# Tuning a nanobody against desulfoferrodoxin

The target is desulfoferrodoxin from Clostridia.

Target sequence: MVSFYRCELCGNIVGLIKNGGGQLVCCGKHMTKLDANSTDAAQEKHVPLAERKDDKIYVKVGSAEHPMADEHYIEWIAVVTEKGTERVSLSPGEKPEAVFVDKGKATVYAYCNLHGLWKIEI

Starting nanobody, numbered sequentially along the chain: EVQLVESGGGLVQPGGSLTLSCAASGFTFSDAIMAWYRQAPGKKRELVAYISRSGDTYYMKSVKGRFTISRDNAKNSVYLQMNSLRAEDTAVYYCAATWMDADDKYWGQGTLVTVSS

Folding the sequences together gives this model.
Amino acid sequence: MVSFYRCELCGNIVGLIKNGGGQLVCCGKHMTKLDANSTDAAQEKHVPLAERKDDKIYVKVGSAEHPMADEHYIEWIAVVTEKGTERVSLSPGEKPEAVFVDKGKATVYAYCNLHGLWKIEI
Amino acid sequence: EVQLVESGGGLVQPGGSLTLSCAASGFTFSDAIMAWYRQAPGKKRELVAYISRSGDTYYMKSVKGRFTISRDNAKNSVYLQMNSLRAEDTAVYYCAATWMDADDKYWGQGTLVTVSS
């Protein structure tokens, strides 16, 4: 139950843990709520590929491997469950992959620095 | 030799239904993540749906609620039930197999679905 927001001026990304009804402001402007899977970009490179095995969730972004170059890469992968949020930060040159403990019903997110937020529900 | 053989394509009216099938051989089917892709004329191939080994599914936005992917490991087959078909669903549909821990990906030959009056 975490929403992600981005400042379009400075690029700050925040996760809103509890929605109290206020407005998030950064750099004098309302932050943009990130809408997953809304960018017109290659789904096979961005939609997370996720699989449960041995009490873990294995994630690869995506079914075709996403670039991990300095100017175009997956910045982070996150898993949001009823129990909380886990996030793995990635750098250029790393594989766009992560492993999480399986804590039940989950939303898996991936964030691309050029093509925004992507998700699958498992 | 890996083979993925699609069937079930054809001509259907808008609002109609089709079931696509993909029979697999040459690999351990239960170890693969199975997917359907489609390619319309003049467009790039796009992911339609996938189903993991554990049964978790993904659907592209435009087909969610209309299409259902399923697998039958005993028959080495993956299916795509397509309901409420629209003209924009016209494409060649491809079955694919991929793995979490390998870079290999295999494709079928494709089956044509035409949605037209």

All structures and binding effects here are computed rather than measured, so they may be mistaken.

## Step 1: Arg53→Tyr

The starting nanobody is our first baseline. Its Arg53, in CDR2, forms a salt bridge with target Glu51 but sits near the target's positive Lys53. Will the target be bound less tightly after Arg53→Tyr?

Result: No, about equally tightly in the prediction, so the baseline stays. Tyrosine rests against Glu51 and makes a backbone hydrogen bond with it. New contacts and relief from repulsion may offset the lost salt bridge.

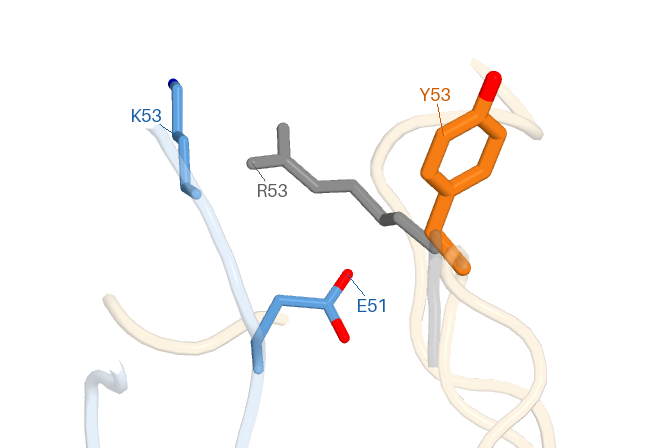
Arg53→Tyr, with the old side chain gray, the new one orange, and target Glu51 and Lys53 blue. These views use one predicted model apiece and draw its polar contacts as dashes; the discussion ignores those that don't recur across predictions.

## Step 2: Arg53→Ser

Serine also gives up the salt bridge to target Glu51, but is much smaller. Does Arg53→Ser help or hurt?

Result: It helps predicted binding greatly, and this becomes the baseline. Ser53 hydrogen-bonds to Glu51, while binder Leu47 and Met100 gain backbone hydrogen bonds to target Gln43 and Lys60, respectively. Since tyrosine removes the charge without benefit, small size probably matters.

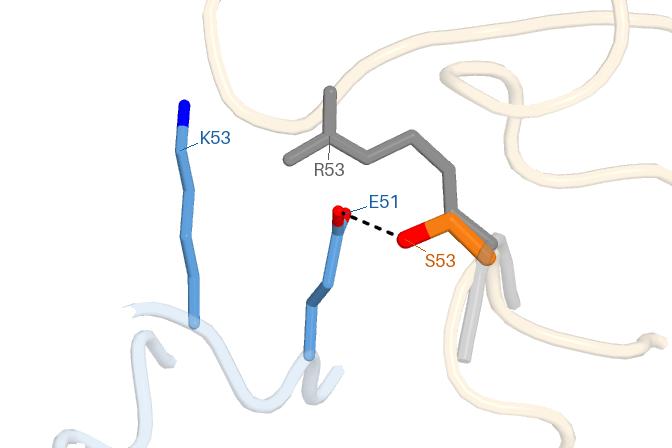
Arg53→Ser beside target Glu51 and Lys53.

## Step 3: Tyr50→Trp

Binder Tyr50, in CDR2, hydrogen-bonds to the target backbone at Pro48 and Ala50 and lies against Leu49 and Ile120. Is binding up, down, or flat after Tyr50→Trp?

Result: Down, in the model. Tryptophan keeps the hydrophobic contacts but loses the hydrogen bonds, suggesting that tyrosine's hydroxyl contributes.

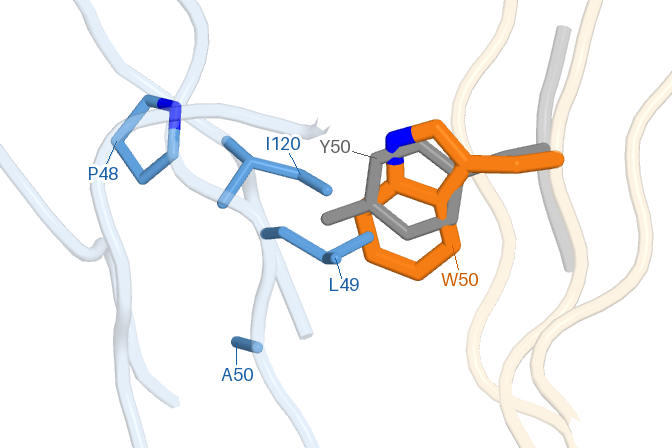
Tyr50→Trp with target Pro48, Leu49, Ala50 and Ile120.

## Step 4: Ile33→Tyr

In CDR1, binder Ile33 makes a hydrophobic contact with target Leu49. Will the hold on the target loosen after Ile33→Tyr?

Result: Yes, it is predicted to be far looser. The nanobody cannot be placed reliably, so its new contacts are unknown. The larger ring may simply not fit.

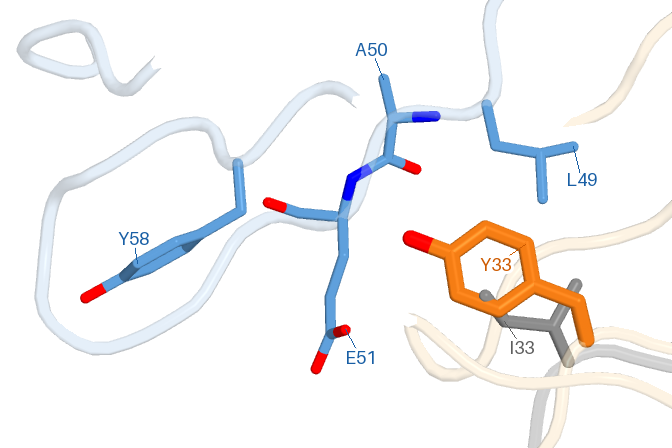
Ile33→Tyr near target Leu49, Ala50, Glu51 and Tyr58.

## Step 5: Tyr50→Ile

This mutation removes both the hydroxyl that binder Tyr50 offers the target backbone and the ring touching target Leu49 and Ile120. Does Tyr50→Ile help or hurt?

Result: It hurts computed binding badly. Isoleucine retains only the Leu49 contact. It cannot replace the hydrogen bonds and seems too short to reach Ile120, which may explain why it fares worse than tryptophan.

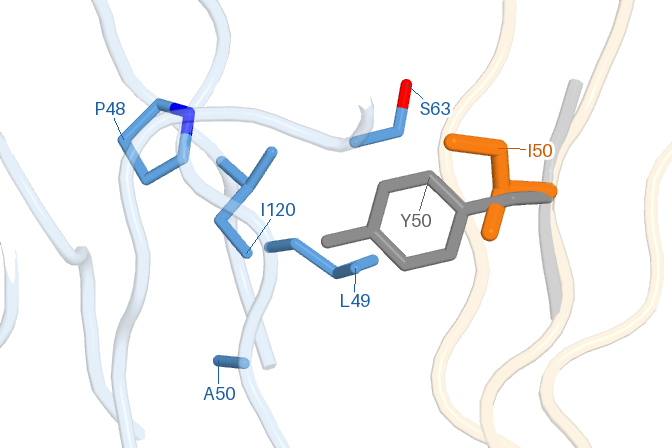
Tyr50→Ile among target Pro48, Leu49, Ala50, Ser63 and Ile120.

## Step 6: Tyr50→Leu

Leucine branches differently from isoleucine, offering another shape where binder Tyr50 meets target Pro48, Leu49, Ala50 and Ile120. Up, down, or flat: where does binding go after Tyr50→Leu?

Result: Far down, by prediction. Again only Leu49 stays in contact, so hydrophobicity alone appears insufficient here.

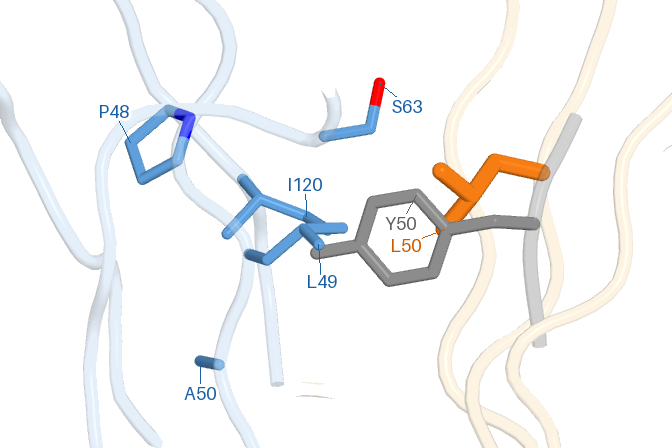
Tyr50→Leu with target Pro48, Leu49, Ala50, Ser63 and Ile120.

## Step 7: Met100→Tyr

Binder Met100, in CDR3, nestles against two target strands, touching Leu49, Ala50 and Glu51 on one and Tyr58, Val59 and Lys60 on the other. It also makes a backbone hydrogen bond with Lys60. Will the target be bound less tightly after Met100→Tyr?

Result: Yes, much less tightly in the model. Tyrosine reaches target Glu97 but loses the first strand and the hydrogen bond. A rigid ring probably cannot follow methionine's flexible path.

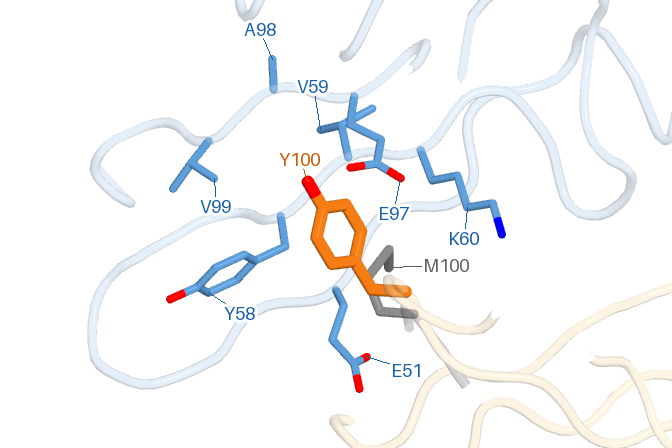
Met100→Tyr near target Glu51, Tyr58, Val59, Lys60 and Glu97.

## Step 8: Met100→Glu

Glutamate has a similar length to binder Met100 and puts a negative charge among its target neighbors, including Leu49, Glu51 and Lys60. Does Met100→Glu help or hurt?

Result: It is predicted to hurt severely, and no dependable binding arrangement emerges. Partly burying a charge near Leu49 and the acidic Glu51 is a plausible cost.

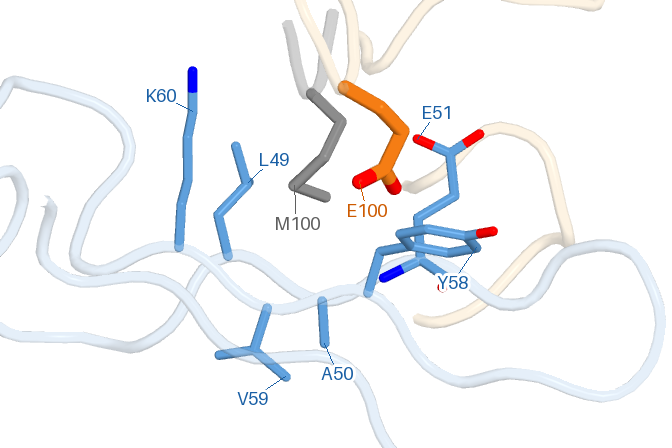
Met100→Glu overlaid on the baseline's pose, with target Leu49, Glu51, Tyr58 and Lys60.

## Step 9: Tyr50→Arg

Binder Tyr50 combines hydrogen bonds to the target backbone with contacts to Leu49 and Ile120. Arginine is also long and can donate hydrogen bonds. Is binding up, down, or flat after Tyr50→Arg?

Result: Predicted binding is sharply down. Arginine bonds to the Pro48 backbone and touches Leu49, but misses Ala50 and Ile120. Its charge probably suits this hydrophobic patch poorly.

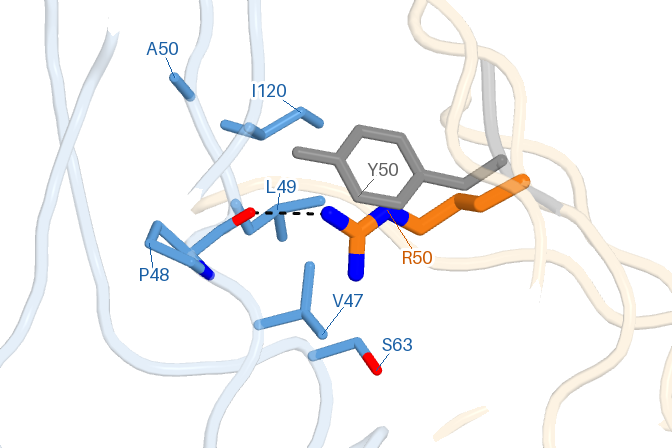
Tyr50→Arg among target Val47, Pro48, Leu49, Ala50 and Ile120.

## Step 10: Ile33→His

Histidine puts a polar ring, smaller than tyrosine's, where binder Ile33 meets target Leu49. Will binding be weaker after Ile33→His?

Result: Yes, it is computed to be far weaker. With no trustworthy placement, there are no contacts to explain why. The two mutations here suggest a preference for an aliphatic side chain over a polar ring.

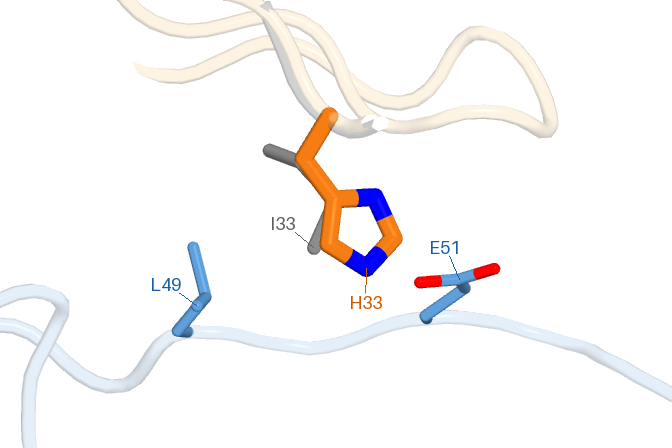
Ile33→His overlaid on the baseline's pose, beside target Leu49 and Glu51.

## Step 11: Met100→Phe

Phenylalanine keeps the hydrophobic character of binder Met100, which spans the target strands carrying Leu49 and Lys60. Does Met100→Phe help or hurt?

Result: It hurts modelled binding. The ring touches target Tyr58, Val59, Lys60 and Glu97 but leaves Leu49, Ala50 and Glu51. The backbone hydrogen bond to Lys60 survives, perhaps explaining a milder loss than with tyrosine.

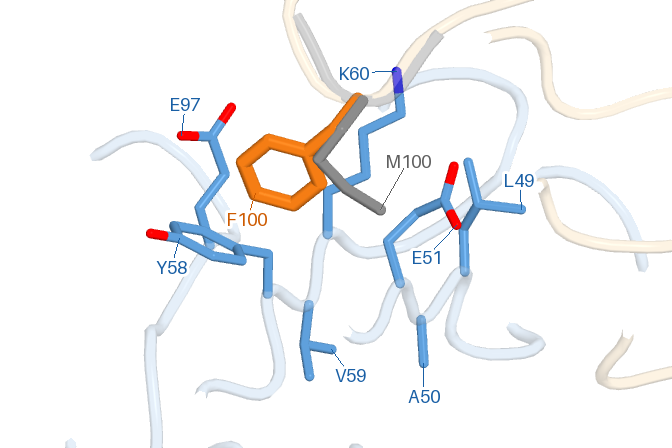
Met100→Phe with target Leu49, Glu51, Tyr58, Lys60 and Glu97.

## Step 12: Ser54→Asp

Binder Ser54, in CDR2, only grazes target Arg52. Aspartate brings an opposite charge near that arginine. Does binding go up, go down, or stay flat after Ser54→Asp?

Result: It goes far down in the prediction. Aspartate forms no salt bridge and still hardly meets Arg52. Elsewhere, binder Asp103 approaches the like-charged target Glu65, but the contacts do not clearly explain so large a loss.

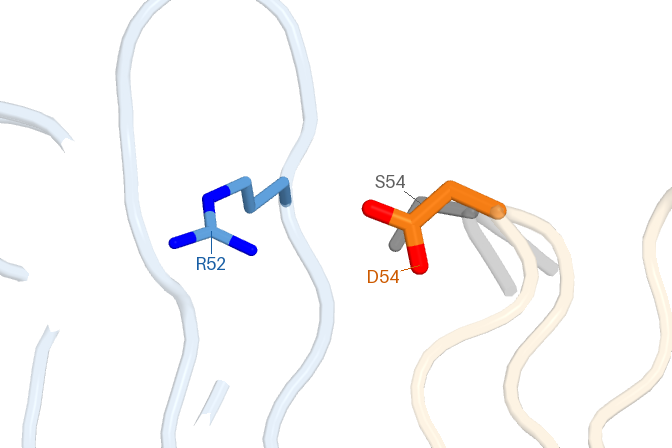
Ser54→Asp beside target Arg52.

## Step 13: Met100→Trp

The largest aromatic side chain now replaces binder Met100, which touches target Leu49 to Glu51 and Tyr58 to Lys60. Will the target be held less tightly after Met100→Trp?

Result: Yes, far less tightly, as modelled. Of those partners only Tyr58 remains, and the Lys60 hydrogen bond is gone. Tryptophan is probably too bulky to settle into methionine's place.

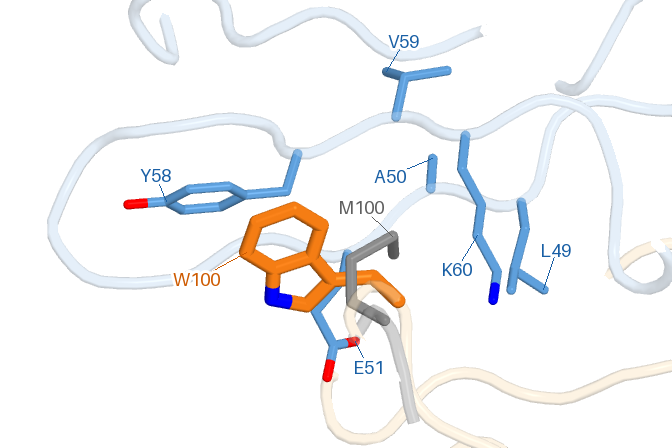
Met100→Trp among target Leu49, Glu51, Tyr58 and Lys60.

## Step 14: Ser54→Leu

Leucine adds nonpolar bulk where binder Ser54 just brushes target Arg52. Does Ser54→Leu help or hurt?

Result: It hurts predicted binding. Leucine does make fuller contact with Arg52, so the contacts offer no clear cause. Together with aspartate, it hints that this position prefers something small and uncharged.

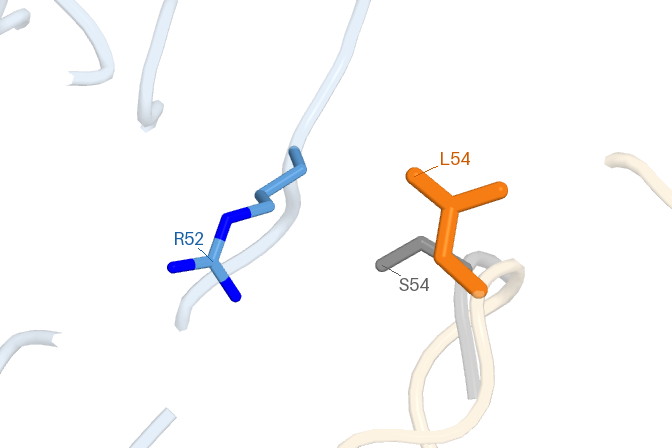
Ser54→Leu next to target Arg52.

## Step 15: Ser53→Lys

Binder Ser53 hydrogen-bonds to target Glu51. Lysine restores a long, positive side chain here. Up, down, or flat: what happens to binding after Ser53→Lys?

Result: Computed binding is down. Lysine lies against Glu51 and makes a backbone hydrogen bond with it, but no salt bridge replaces serine's side-chain bond. A short hydrogen-bond donor again seems the better fit.

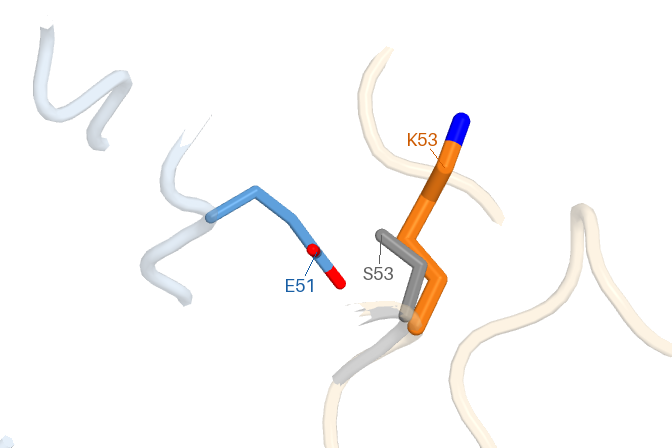
Ser53→Lys beside target Glu51.

## Step 16: Thr57→Phe

Binder Thr57, in CDR2, has only glancing contact with target Ile120 and Glu121. Will the target be bound less tightly after Thr57→Phe?

Result: No, predicted binding is about as tight, and the baseline keeps threonine. Phenylalanine scarcely reaches those residues either, so this side chain probably contributes little to the interface.

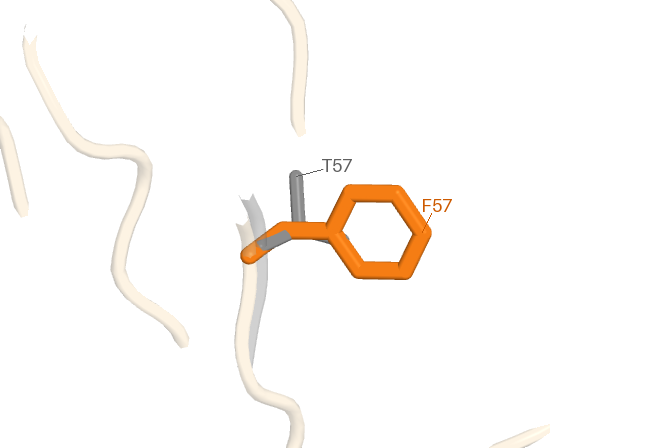
Thr57→Phe, with no target residue close enough to be drawn.

## Step 17: Asp56→Glu

Binder Asp56, in CDR2, forms a salt bridge with target Arg52 and touches Ile122. Glutamate carries the same charge one carbon farther out. Does Asp56→Glu help or hurt?

Result: Neither, in the model, so the baseline stands. Glutamate keeps the salt bridge and the Ile122 contact, apparently doing much the same job.

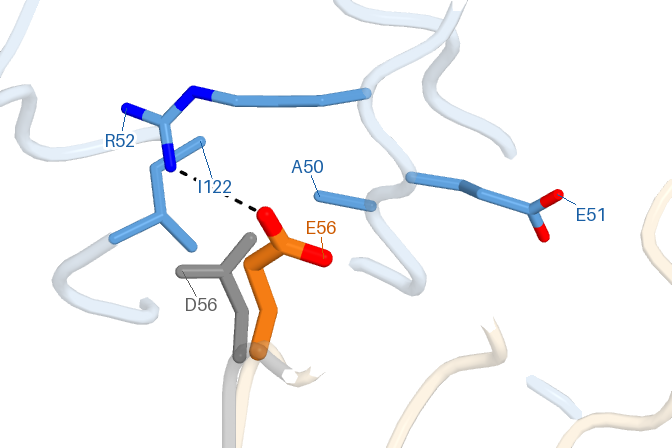
Asp56→Glu with target Ala50, Glu51, Arg52 and Ile122.

## Step 18: Asp56→Ile

Isoleucine gives up binder Asp56's salt bridge to target Arg52 and sets a hydrophobic group beside target Ile122. Is binding up, down, or flat after Asp56→Ile?

Result: Up, by prediction, and this becomes the baseline. Ile56 sits against target Ala50, Glu51, Ile120 and Ile122, while binder Ser52 and Ser53 gain hydrogen bonds to Glu51. Covering this largely nonpolar patch, along with those new bonds, probably outweighs the lost salt bridge.

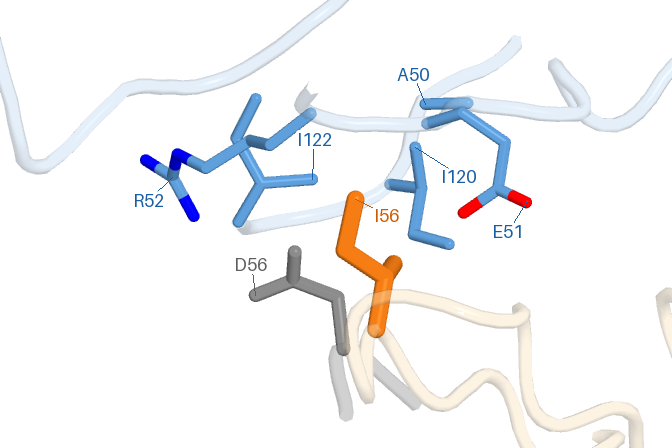
Asp56→Ile among target Ala50, Glu51, Arg52, Ile120 and Ile122.

## The final design

The best design of the series carries Arg53→Ser + Asp56→Ile and is predicted to bind far better than the start.

Final sequence: EVQLVESGGGLVQPGGSLTLSCAASGFTFSDAIMAWYRQAPGKKRELVAYISSSGITYYMKSVKGRFTISRDNAKNSVYLQMNSLRAEDTAVYYCAATWMDADDKYWGQGTLVTVSS

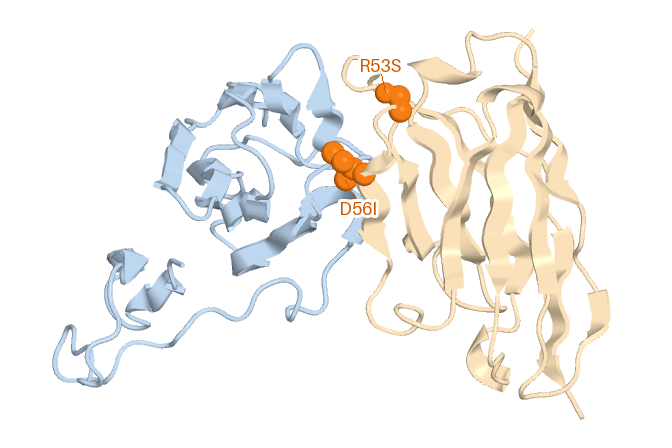
The final complex, with the target pale blue, the binder pale orange, and the mutated Ser53 and Ile56 side chains as orange spheres.

## What this target wants from a binder

The predictions favor closely fitted hydrophobic side chains over the target's strands. Binder Ile33, Tyr50 and Met100 converge on target Leu49, and every replacement tried for them lowers predicted binding. Position 33 favors aliphatic isoleucine. Position 50 favors tyrosine, whose ring reaches target Ile120 while its hydroxyl bonds to the target backbone. Position 100 favors flexible methionine, which spans two strands. At binder position 56, isoleucine against target Ile120 and Ile122 does better than an acid paired with Arg52.

Around target Glu51, the predictions favor small polar residues: binder Ser52, Ser53 and Ser54 all hydrogen-bond to it in the final model. Backbone hydrogen bonds from CDR3 to target Lys60 add to the interface, as do binder Tyr37, Leu47 and Tyr58 around target Gln43 and Glu44, though these three binder residues are not varied here.

The changes to avoid, by the same predictions, are rings at binder positions 33 and 100, glutamate at 100, loss of tyrosine at 50, long or bulky side chains at 53, and aspartate or leucine at 54. A nearby opposite charge on the target is not enough to justify a charged residue, since both predicted gains come from trading a salt bridge for a neutral side chain that appears to fit better.